User: The target is an ArsR family transcriptional regulator from Thermoprotei, and the binder is a nanobody. Residues are numbered sequentially along each chain as shown.
Target sequence: MVKIKIEDVLPSGERISITLEGREVNKRRIMQILDLLKIMGSPPSFKEEKLGETIWRIIVENYGDGSWFTSRELLLSLERELGINVKLNTVATYLLRFYRRGLLERDKVSGYGIKYRLKAFSTTLT
Starting nanobody, the first reference: DVQLVESGGGLVQPGGSLRLSCAASESIVGNYRMAWYRQGPGEQRELVAVIFITDRINYADSVKGRFTISRDNAKNMVYLLMSNLRPEDTAVYYCNRRVGSPWGQGTQVTVSS

Predicted structure:
């Protein structure tokens, strides 16, 4: 009797457990399971979520005082604080996404490009 | 581990002027966004002025036209020139690079007749 148990915790936090039992265990089937776990552990959407979370953290840490900022200023903050090099269009896309989710305010009336700030910023440190 | 030290506060009459200074322990002033904040008695800390890496400047509405933020990268200093001071400007003033960084002791500004 051969028993093989494969356990993993996916990046989503989901726990997965696969058990194979028998007189003899098929090596090809084990490799198929490992390939499936690799696919499940590295979906492209997780990279995009992590970048978005990082950008959001930098927004809060640098601009949590309610200051208005531009996508270029946020890009420079990402480069200076974390060494992250992304395109300006990528940053601008995330800013628009945060705005549409109700997390940011936007000012287009200035005529000098789009500015953003936290919708519920905090200057309170008691 | 950059230290920021505020100075230049004091007691001043309404309509008076003060210049606050923020000295950095390392050469960072030209490479980061720098800002002044204040906290009045029993009040929340609020943004007063900010100068961005791009040299763009933004002021709180309550101080526009009266306060001027500037920096001297060679001396590694940030300044806040305060003019036409009012009793409502009474607060401890702080400089900081970002909200997530540790706060210094600040410098007290008291405006009273």
């Amino acid at each position: 009797m051969v028993k093989i148990k494969i356990e993993d915790v996916l990046p989503s936090g989901e726990r997965i457990s696969i058990t194979l039992e028998g007189r003899e265990v098929n090596k090809r089937r084990i490799m198929q399971i490992l390939d499936l776990l690799k696919i499940m552990g590295s979906p492209p959407s997780f990279k995009e979520e992590k970048l978005g979370e990082t950008i959001w953290r930098i927004i809060v840490e640098n601009y949590g005082d309610g200051s208005w900022f531009t996508s270029r200023e946020l890009l420079l903050s990402l480069e200076r604080e974390l060494g992250i090099n992304v395109k300006l269009n990528t940053v601008a896309t995330y800013l628009l996404r945060f705005y549409r989710r109700g997390l940011l305010e936007r000012d287009k009336v200035s005529g000098y490009g789009i500015k953003y700030r936290l919708k519920a910023f905090s200057t309170t440190l008691t | 581990d950059v230290q920021l030290v505020e100075s230049g506060g004091g007691l001043v009459q309404p309509g008076g002027s003060l210049r606050l200074s923020c000295a950095a322990s390392e050469s960072i002033v030209g490479n980061y966004r720098m800002a002044w904040y204040r906290q009045g008695p029993g009040e929340q800390r609020e943004l007063v002025a900010v100068i961005f890496i791009t040299d763009r400047i933004n002021y709180a509405d309550s101080v526009k036209g009266r306060f001027t933020i500037s920096r001297d990268n060679a001396k590694n200093m940030v300044y806040l020139l305060m003019s036409n001071l009012r009793p409502e400007d009474t607060a401890v003033y702080y400089c900081n690079r970002r909200v997530g960084s540790p706060w210094g002791q600040g410098t007290q500004v008291t405006v009273s007749s």
Everything said here about structure or binding comes from computational prediction, not from measurement.
First mutant: Arg56Lys in CDR2 with Arg97Gln in CDR3. Is it predicted to weaken or strengthen the binder's association with the target?

Expert: It is predicted to weaken it, so the reference stays. In the reference, Arg56 bonds to the backbone of target Trp68 and forms a salt bridge with target Glu73, though target Lys115 brings a like charge close. Arg97 pairs with target Glu81. The mutant has no clearly modelled placement, so its new contacts are unknown. Lys56 keeps the charge but has fewer hydrogen-bonding groups, which may make both of Arg56's roles hard to fill.

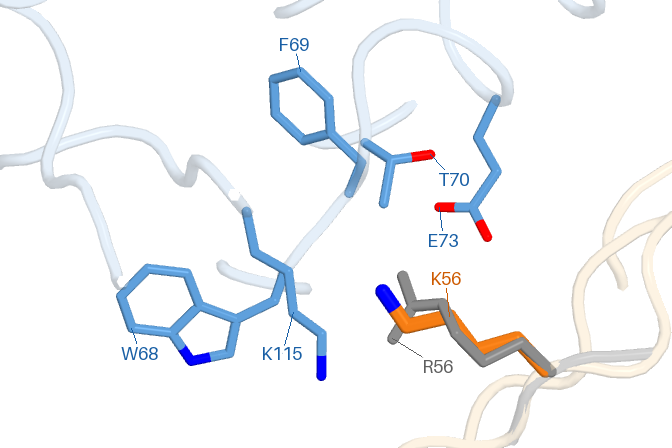
Arg56Lys laid onto the earlier pose, with the old side chain gray, the new one orange, and target residues including Trp68, Glu73 and Lys115 blue. Here and below, any dashes link polar atoms that lie close in one sampled model; some don't hold up in repeat predictions, and the text doesn't count them.

User: Next, Phe52Ile in CDR2 and Arg98Glu in CDR3. Is this mutant predicted to be better, worse, or the same as the reference?

Expert: Worse, by prediction, and it is not carried forward. Phe52 lies against target Tyr63 and Glu73, while Arg98 makes salt bridges with target Glu61 and Glu81 and also touches Asn62. No reliable pose emerges for the mutant. Glu98 would set a negative charge before two target glutamates, so repulsion is a likely contributor, but the loss of the aromatic ring at 52 can't be separated from it.

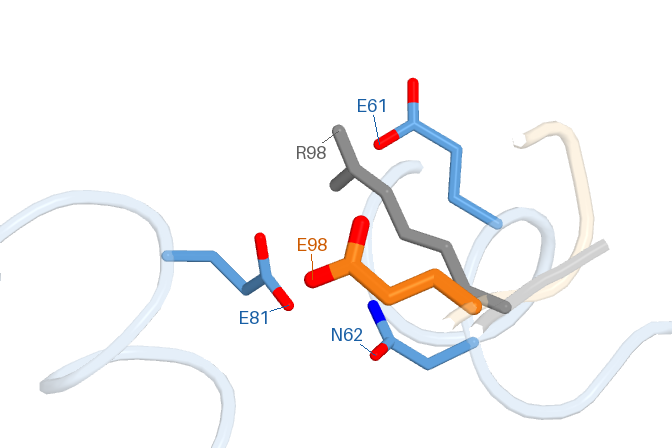
Arg98Glu laid onto the earlier pose, near target Glu61, Asn62 and Glu81.

User: Do Tyr32Thr in CDR1 and Arg97Val in CDR3 compromise predicted binding relative to the reference?

Expert: No, the mutant is predicted to roughly match it, and the reference is kept. Tyr32 rests against target Glu81; Thr32 still does, and adds a hydrogen bond to it. Val97 loses Arg97's salt bridge with the same glutamate and finds no steady partner. The pose also shifts: Arg33 loses its contacts with target Tyr63 and Ser67, Tyr37 loses its bond to Asp65, and Phe52 gains contact with Ser67. These gains and losses don't clearly explain a tie, though they suggest that the Arg97 salt bridge is not indispensable.

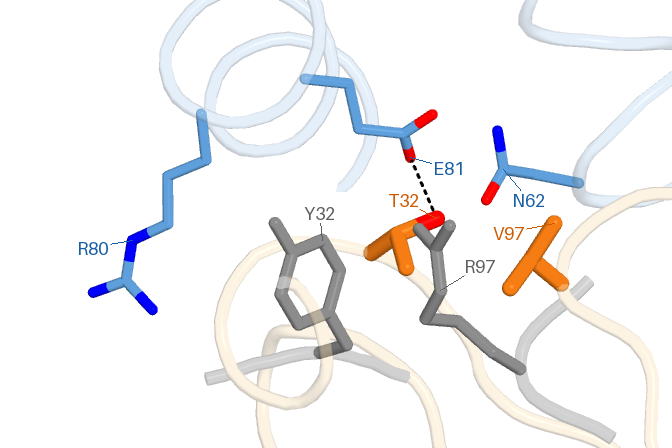
Tyr32Thr and Arg97Val beside target Asn62, Arg80 and Glu81.

User: Now Arg33His in CDR1 and Val99Lys in CDR3. Does the mutant weaken or strengthen the modelled association?

Expert: It weakens it, according to the predictions, and the reference stands. Arg33 forms a salt bridge with target Asp65, bonds to the backbone of Asn62 and to Ser67, and lies against Tyr63. Val99 shares a backbone-to-backbone hydrogen bond with target Glu61 and nestles against Gly64 and Asp65. The mutant's own contacts can't be read with confidence. Histidine is less reliably charged than arginine, so a poorer match to Asp65 is plausible, but Lys99 may matter as much.

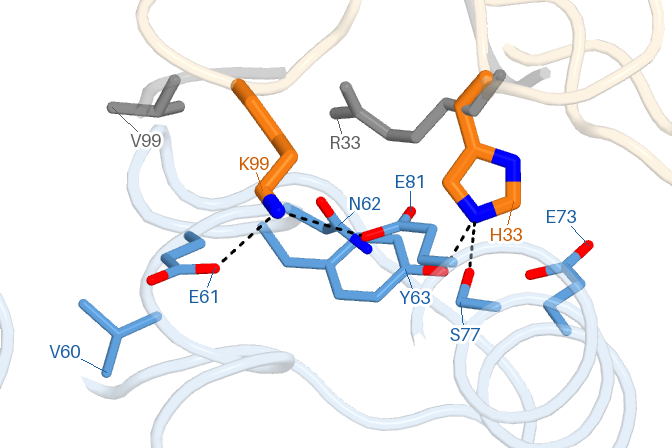
Arg33His and Val99Lys, with target residues including Glu61, Asn62 and Tyr63.

User: Asn31Ile in CDR1 and Gly100Met in CDR3: predicted better, worse, or the same as the reference?

Expert: Worse, on the predictions, so neither swap is kept. Asn31 uses its backbone to hydrogen-bond target Arg80, and Gly100 pairs backbone to backbone with target Glu61. The mutant's placement is uncertain. Neither lost side chain made the bond itself, so one possibility is that methionine, far bulkier than glycine, crowds the CDR3 contact.

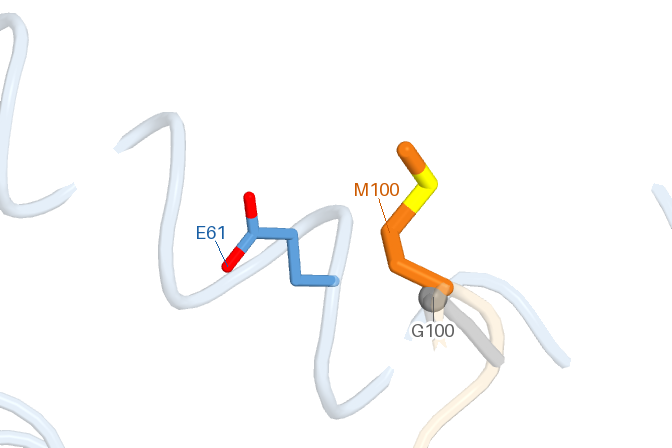
Gly100Met laid onto the earlier pose, near target Glu61.

User: Do two CDR2 swaps, Phe52Ile and Arg56Ala, compromise predicted binding relative to the reference?

Expert: Yes, the mutant is predicted to be worse, and the reference remains. Phe52 covers target Tyr63 and Glu73; Arg56 holds Glu73 by a salt bridge and Trp68 through its backbone. The mutant has no dependable pose. Alanine can't form the salt bridge, a probable cost even though it also removes the like charge near Lys115. Ile52 may add to the loss.

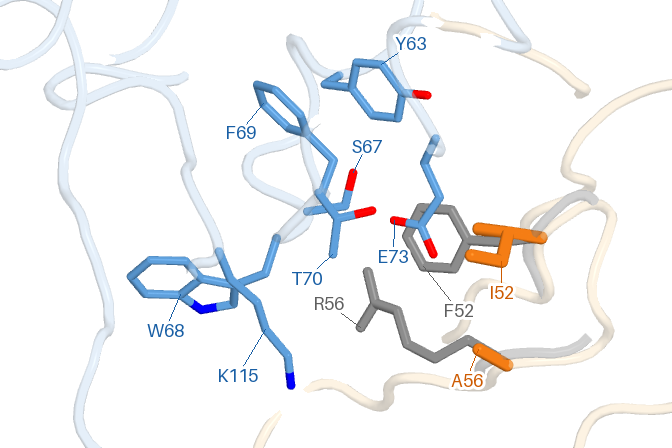
Phe52Ile and Arg56Ala laid onto the earlier pose, with target residues including Tyr63, Trp68 and Glu73.

User: What of Arg33Tyr in CDR1 with Phe52Tyr in CDR2? Does it weaken or strengthen the predicted association?

Expert: It is predicted to weaken it greatly, and it is dropped. Arg33 serves target Asp65, Ser67, Tyr63 and the backbone of Asn62, while Phe52 meets Tyr63 and Glu73. The new contacts can't be modelled confidently. Tyr33 has no positive charge to offer Asp65, which probably hurts; Tyr52 keeps an aromatic ring, but its share of the result is unknown.

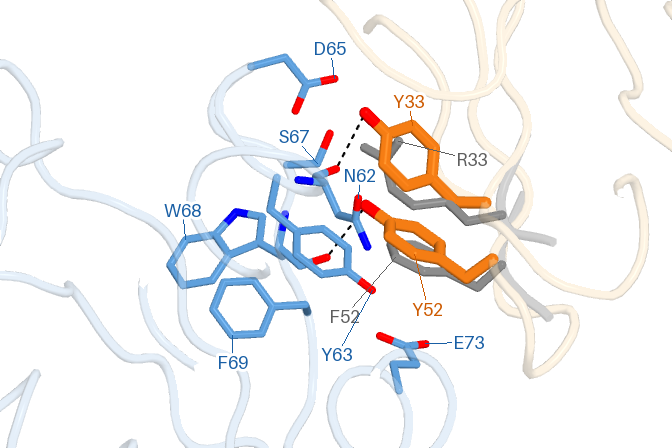
Arg33Tyr and Phe52Tyr, with target residues including Asn62, Tyr63, Asp65 and Glu73.

User: Tyr32Leu in CDR1 and Arg98Lys in CDR3: is this mutant predicted better, worse, or the same?

Expert: Far better, by prediction, and it becomes the new reference. Its contacts look leaner, not richer. Leu32 only grazes target Glu81, where Tyr32 lay against it. Lys98 keeps the salt bridge with target Glu61 but gives up Arg98's contacts with Glu81 and Asn62. Ile53 in CDR2 newly touches Glu73. That small gain hardly accounts for so large a predicted improvement, and the two swaps can't be ranked against each other.

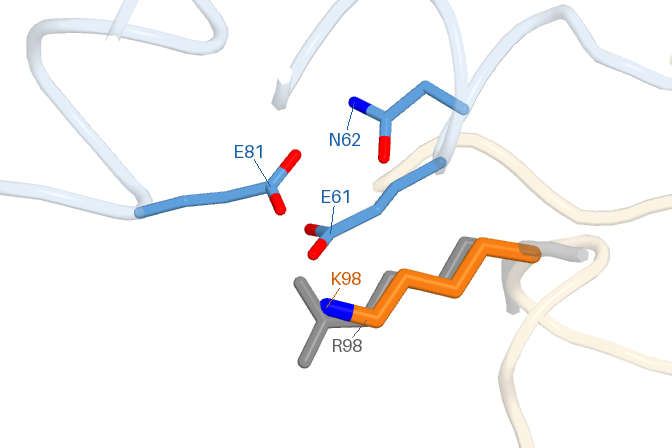
Arg98Lys near target Glu61, Asn62 and Glu81.

User: Starting from that new reference, do Gly30Asn in CDR1 and Thr54Asp in CDR2 compromise predicted binding?

Expert: Yes, severely, according to the predictions, so the reference doesn't change. Gly30 has no steady target contact. Thr54 hydrogen-bonds target Glu73 and sits against it. The mutant's pose is unclear, but Asp54 would bring a negative charge up to that glutamate, and repulsion is the likeliest problem visible here.

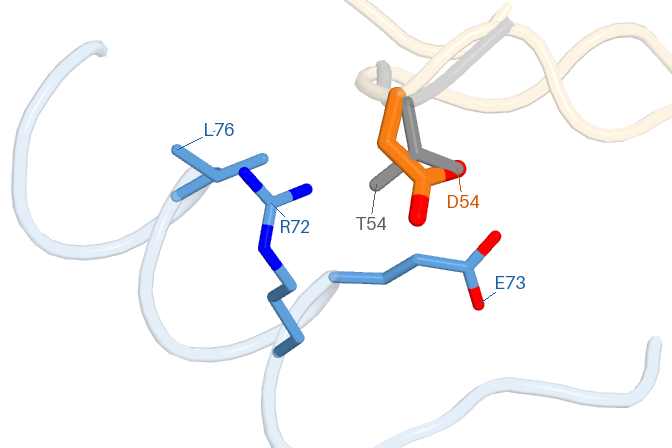
Thr54Asp near target Arg72, Glu73 and Leu76.

User: Next come two CDR1 swaps, Asn31Glu and Arg33Ile. Does the mutant weaken or strengthen the modelled association?

Expert: It weakens it greatly, on the predictions, and is set aside. In this reference Asn31 makes only slight contact with target Arg80, whereas Arg33 keeps its salt bridge with target Asp65 and its contacts with Asn62, Tyr63 and Ser67. No trustworthy pose is available for the mutant. Ile33 can't pair with Asp65, a plausible main cost, though Glu31 isn't cleared of blame.

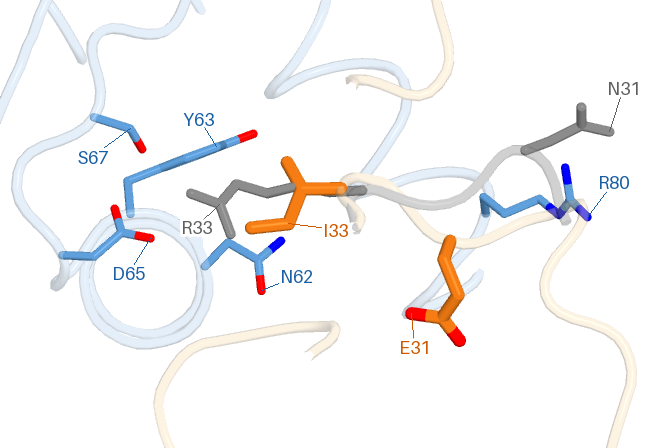
Asn31Glu and Arg33Ile laid onto the earlier pose, with target residues including Asn62, Asp65 and Arg80.

User: Ile28Asn and Arg33Lys, both in CDR1: better, worse, or the same as the reference, by prediction?

Expert: Better, by prediction, and both swaps are carried forward. Residue 28 has no steady target contact before or after. Lys33 keeps the salt bridge with target Asp65 and the bond to the backbone of Asn62, but loses Arg33's contacts with Tyr63 and Ser67. Phe52 now reaches Ser67. Lysine evidently preserves the charge pairing, yet the contacts don't show why the mutant improves.

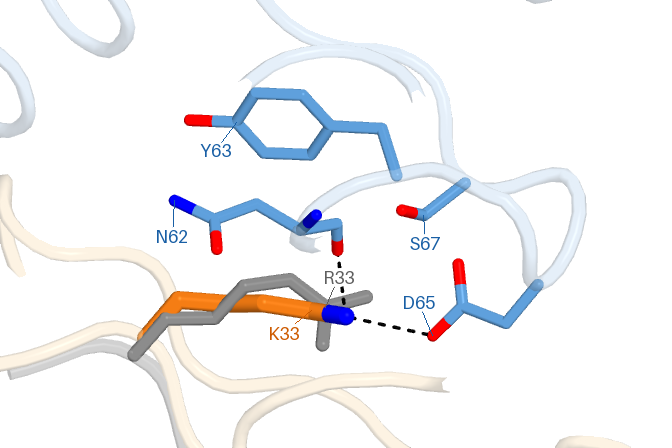
Arg33Lys beside target Asn62, Tyr63, Asp65 and Ser67.

User: Do Lys33Arg in CDR1 and Phe52His in CDR2 compromise predicted binding relative to this reference?

Expert: Yes, it is predicted to be worse, and the reference keeps Lys33 and Phe52. Arg33 regains contacts with target Tyr63 and Ser67 while holding the Asp65 salt bridge. Phe52, however, had spread across target Tyr63, Ser67, Trp68, Phe69 and Glu73, and His52 touches only Glu73. The smaller, more polar ring probably suits this patch less well, although the arginine may also contribute.

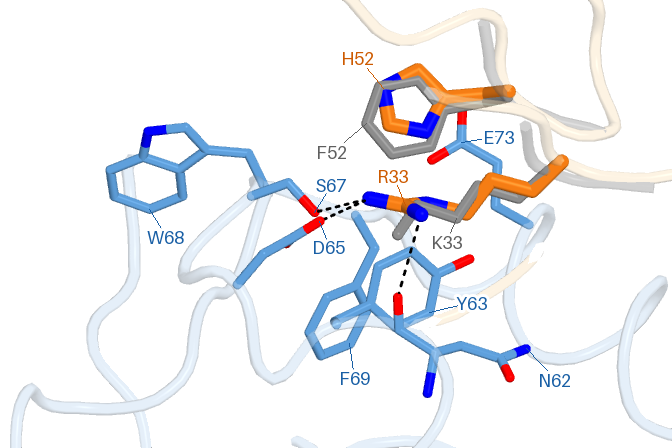
Lys33Arg and Phe52His, with target residues including Tyr63, Asp65, Trp68 and Glu73.

User: In CDR2, Ile53Thr and Arg56Ile. Does this mutant weaken or strengthen the predicted association?

Expert: It is predicted to weaken it greatly, and it isn't adopted. Ile53 fits against target Glu73, Leu76 and Arg80; Arg56 bridges to Glu73 and bonds to the backbone of Trp68. The mutant can't be placed with confidence. Ile56 lacks the charge to pair with Glu73, and Thr53 is less greasy beside Leu76, so either swap could be costly.

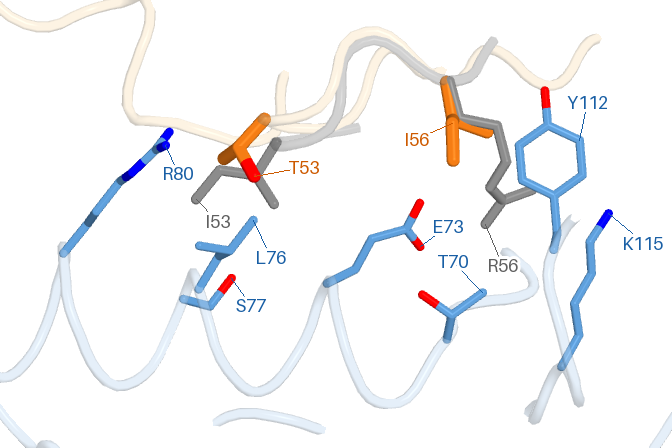
Ile53Thr and Arg56Ile laid onto the earlier pose, with target residues including Glu73, Leu76 and Arg80.

User: Lys33Arg in CDR1 with Gly100Asp in CDR3: predicted better, worse, or the same as the reference?

Expert: Far worse, in the predictions, so the reference is unchanged. Lys33 pairs with target Asp65 and bonds to the backbone of Asn62; Gly100 has no steady contact in this reference. The mutant's contacts are unresolved. Arg33 retains the positive charge, so Asp100 is the more suspect swap: its negative charge sits in the loop that meets target Glu61. The pairing leaves that unproven.

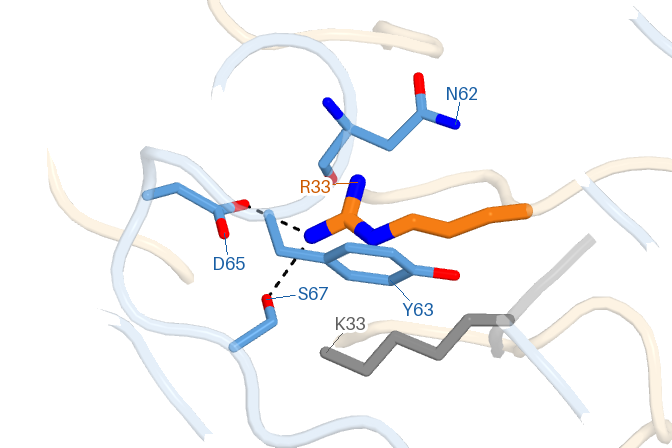
Lys33Arg beside target Asn62, Tyr63, Asp65 and Ser67.

User: Do Gly30Ser in CDR1 and Ser101Gly in CDR3 compromise predicted binding relative to the reference?

Expert: No, the mutant is predicted to be an improvement, and it becomes the reference. Neither position has a steady target contact before or after. The only change is that Lys98 no longer lies against target Glu61, though their salt bridge remains. Nothing in the contacts explains the gain.

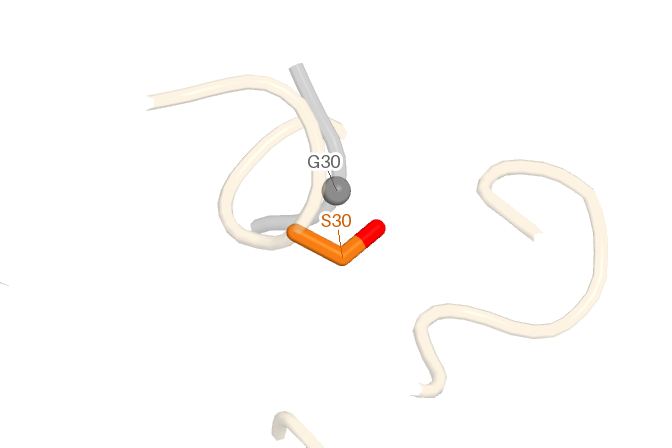
Gly30Ser, with no target residue close enough to be drawn.

User: And Thr54Ser in CDR2 with Lys98Arg in CDR3? Does it weaken or strengthen the modelled association?

Expert: It weakens it greatly, by prediction, and the reference holds. Ser54 loses Thr54's hydrogen bond and contact with target Glu73. Arg98 loses Lys98's salt bridge with Glu61 and just brushes Asn62. The pose shifts too: Leu47 loses Ser67, Phe52 loses Phe69, and Ile53 loses Glu73. Arginine carries the same charge as lysine, so charge alone doesn't seem to secure this spot.

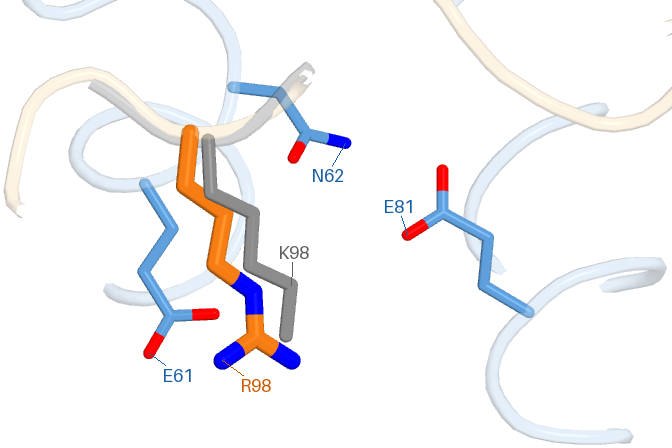
Lys98Arg near target Glu61, Asn62 and Glu81.

User: Which design is predicted to be best overall?

Expert: The one with Gly30Ser and Ser101Gly added to the earlier gains. It carries six swaps from the start, Ile28Asn, Gly30Ser, Tyr32Leu, Arg33Lys, Arg98Lys and Ser101Gly, and is predicted to bind far better than the starting nanobody.
Best predicted design: DVQLVESGGGLVQPGGSLRLSCAASESNVSNLKMAWYRQGPGEQRELVAVIFITDRINYADSVKGRFTISRDNAKNMVYLLMSNLRPEDTAVYYCNRKVGGPWGQGTQVTVSS

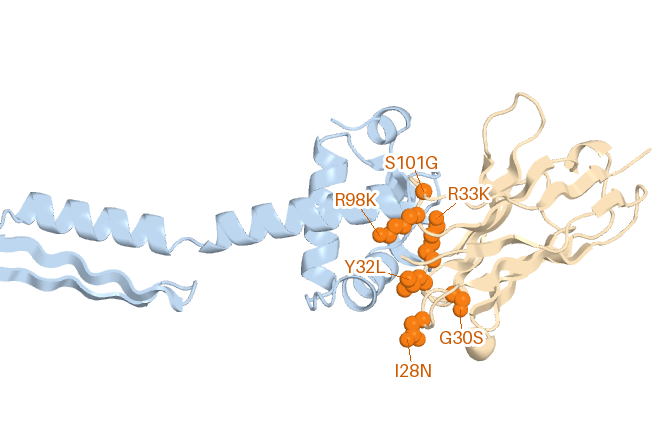
The whole final complex, with the target pale blue, the binder pale orange, and the side chains changed from the start shown as orange spheres.

User: What does this target want from a binder?

Expert: The predictions favor positive side chains facing its acidic residues. Position 33 needs one for target Asp65: lysine is in the best design, arginine is workable, and the mutants with histidine, tyrosine or isoleucine all fare worse. Position 98 favors lysine for Glu61; glutamate there coincides with a loss, as does the return to arginine. Position 56 favors arginine for Glu73 and Trp68, since the lysine, alanine and isoleucine mutants all fall behind.

Between these charges, CDR2 favors phenylalanine at 52, isoleucine at 53 and threonine at 54. In CDR3, Val99 and a small glycine at 100 are best left alone. Arg97 looks more negotiable, and leucine at 32 is compatible with the best result. The swaps at 28, 30 and 101 accompany gains that contacts don't explain.

What to avoid, then, is added negative charge near Glu61 and Glu73, and loss of the positive charges at 33 and 56. Because every mutant pairs two swaps, these remain predicted preferences, not proven single-residue effects.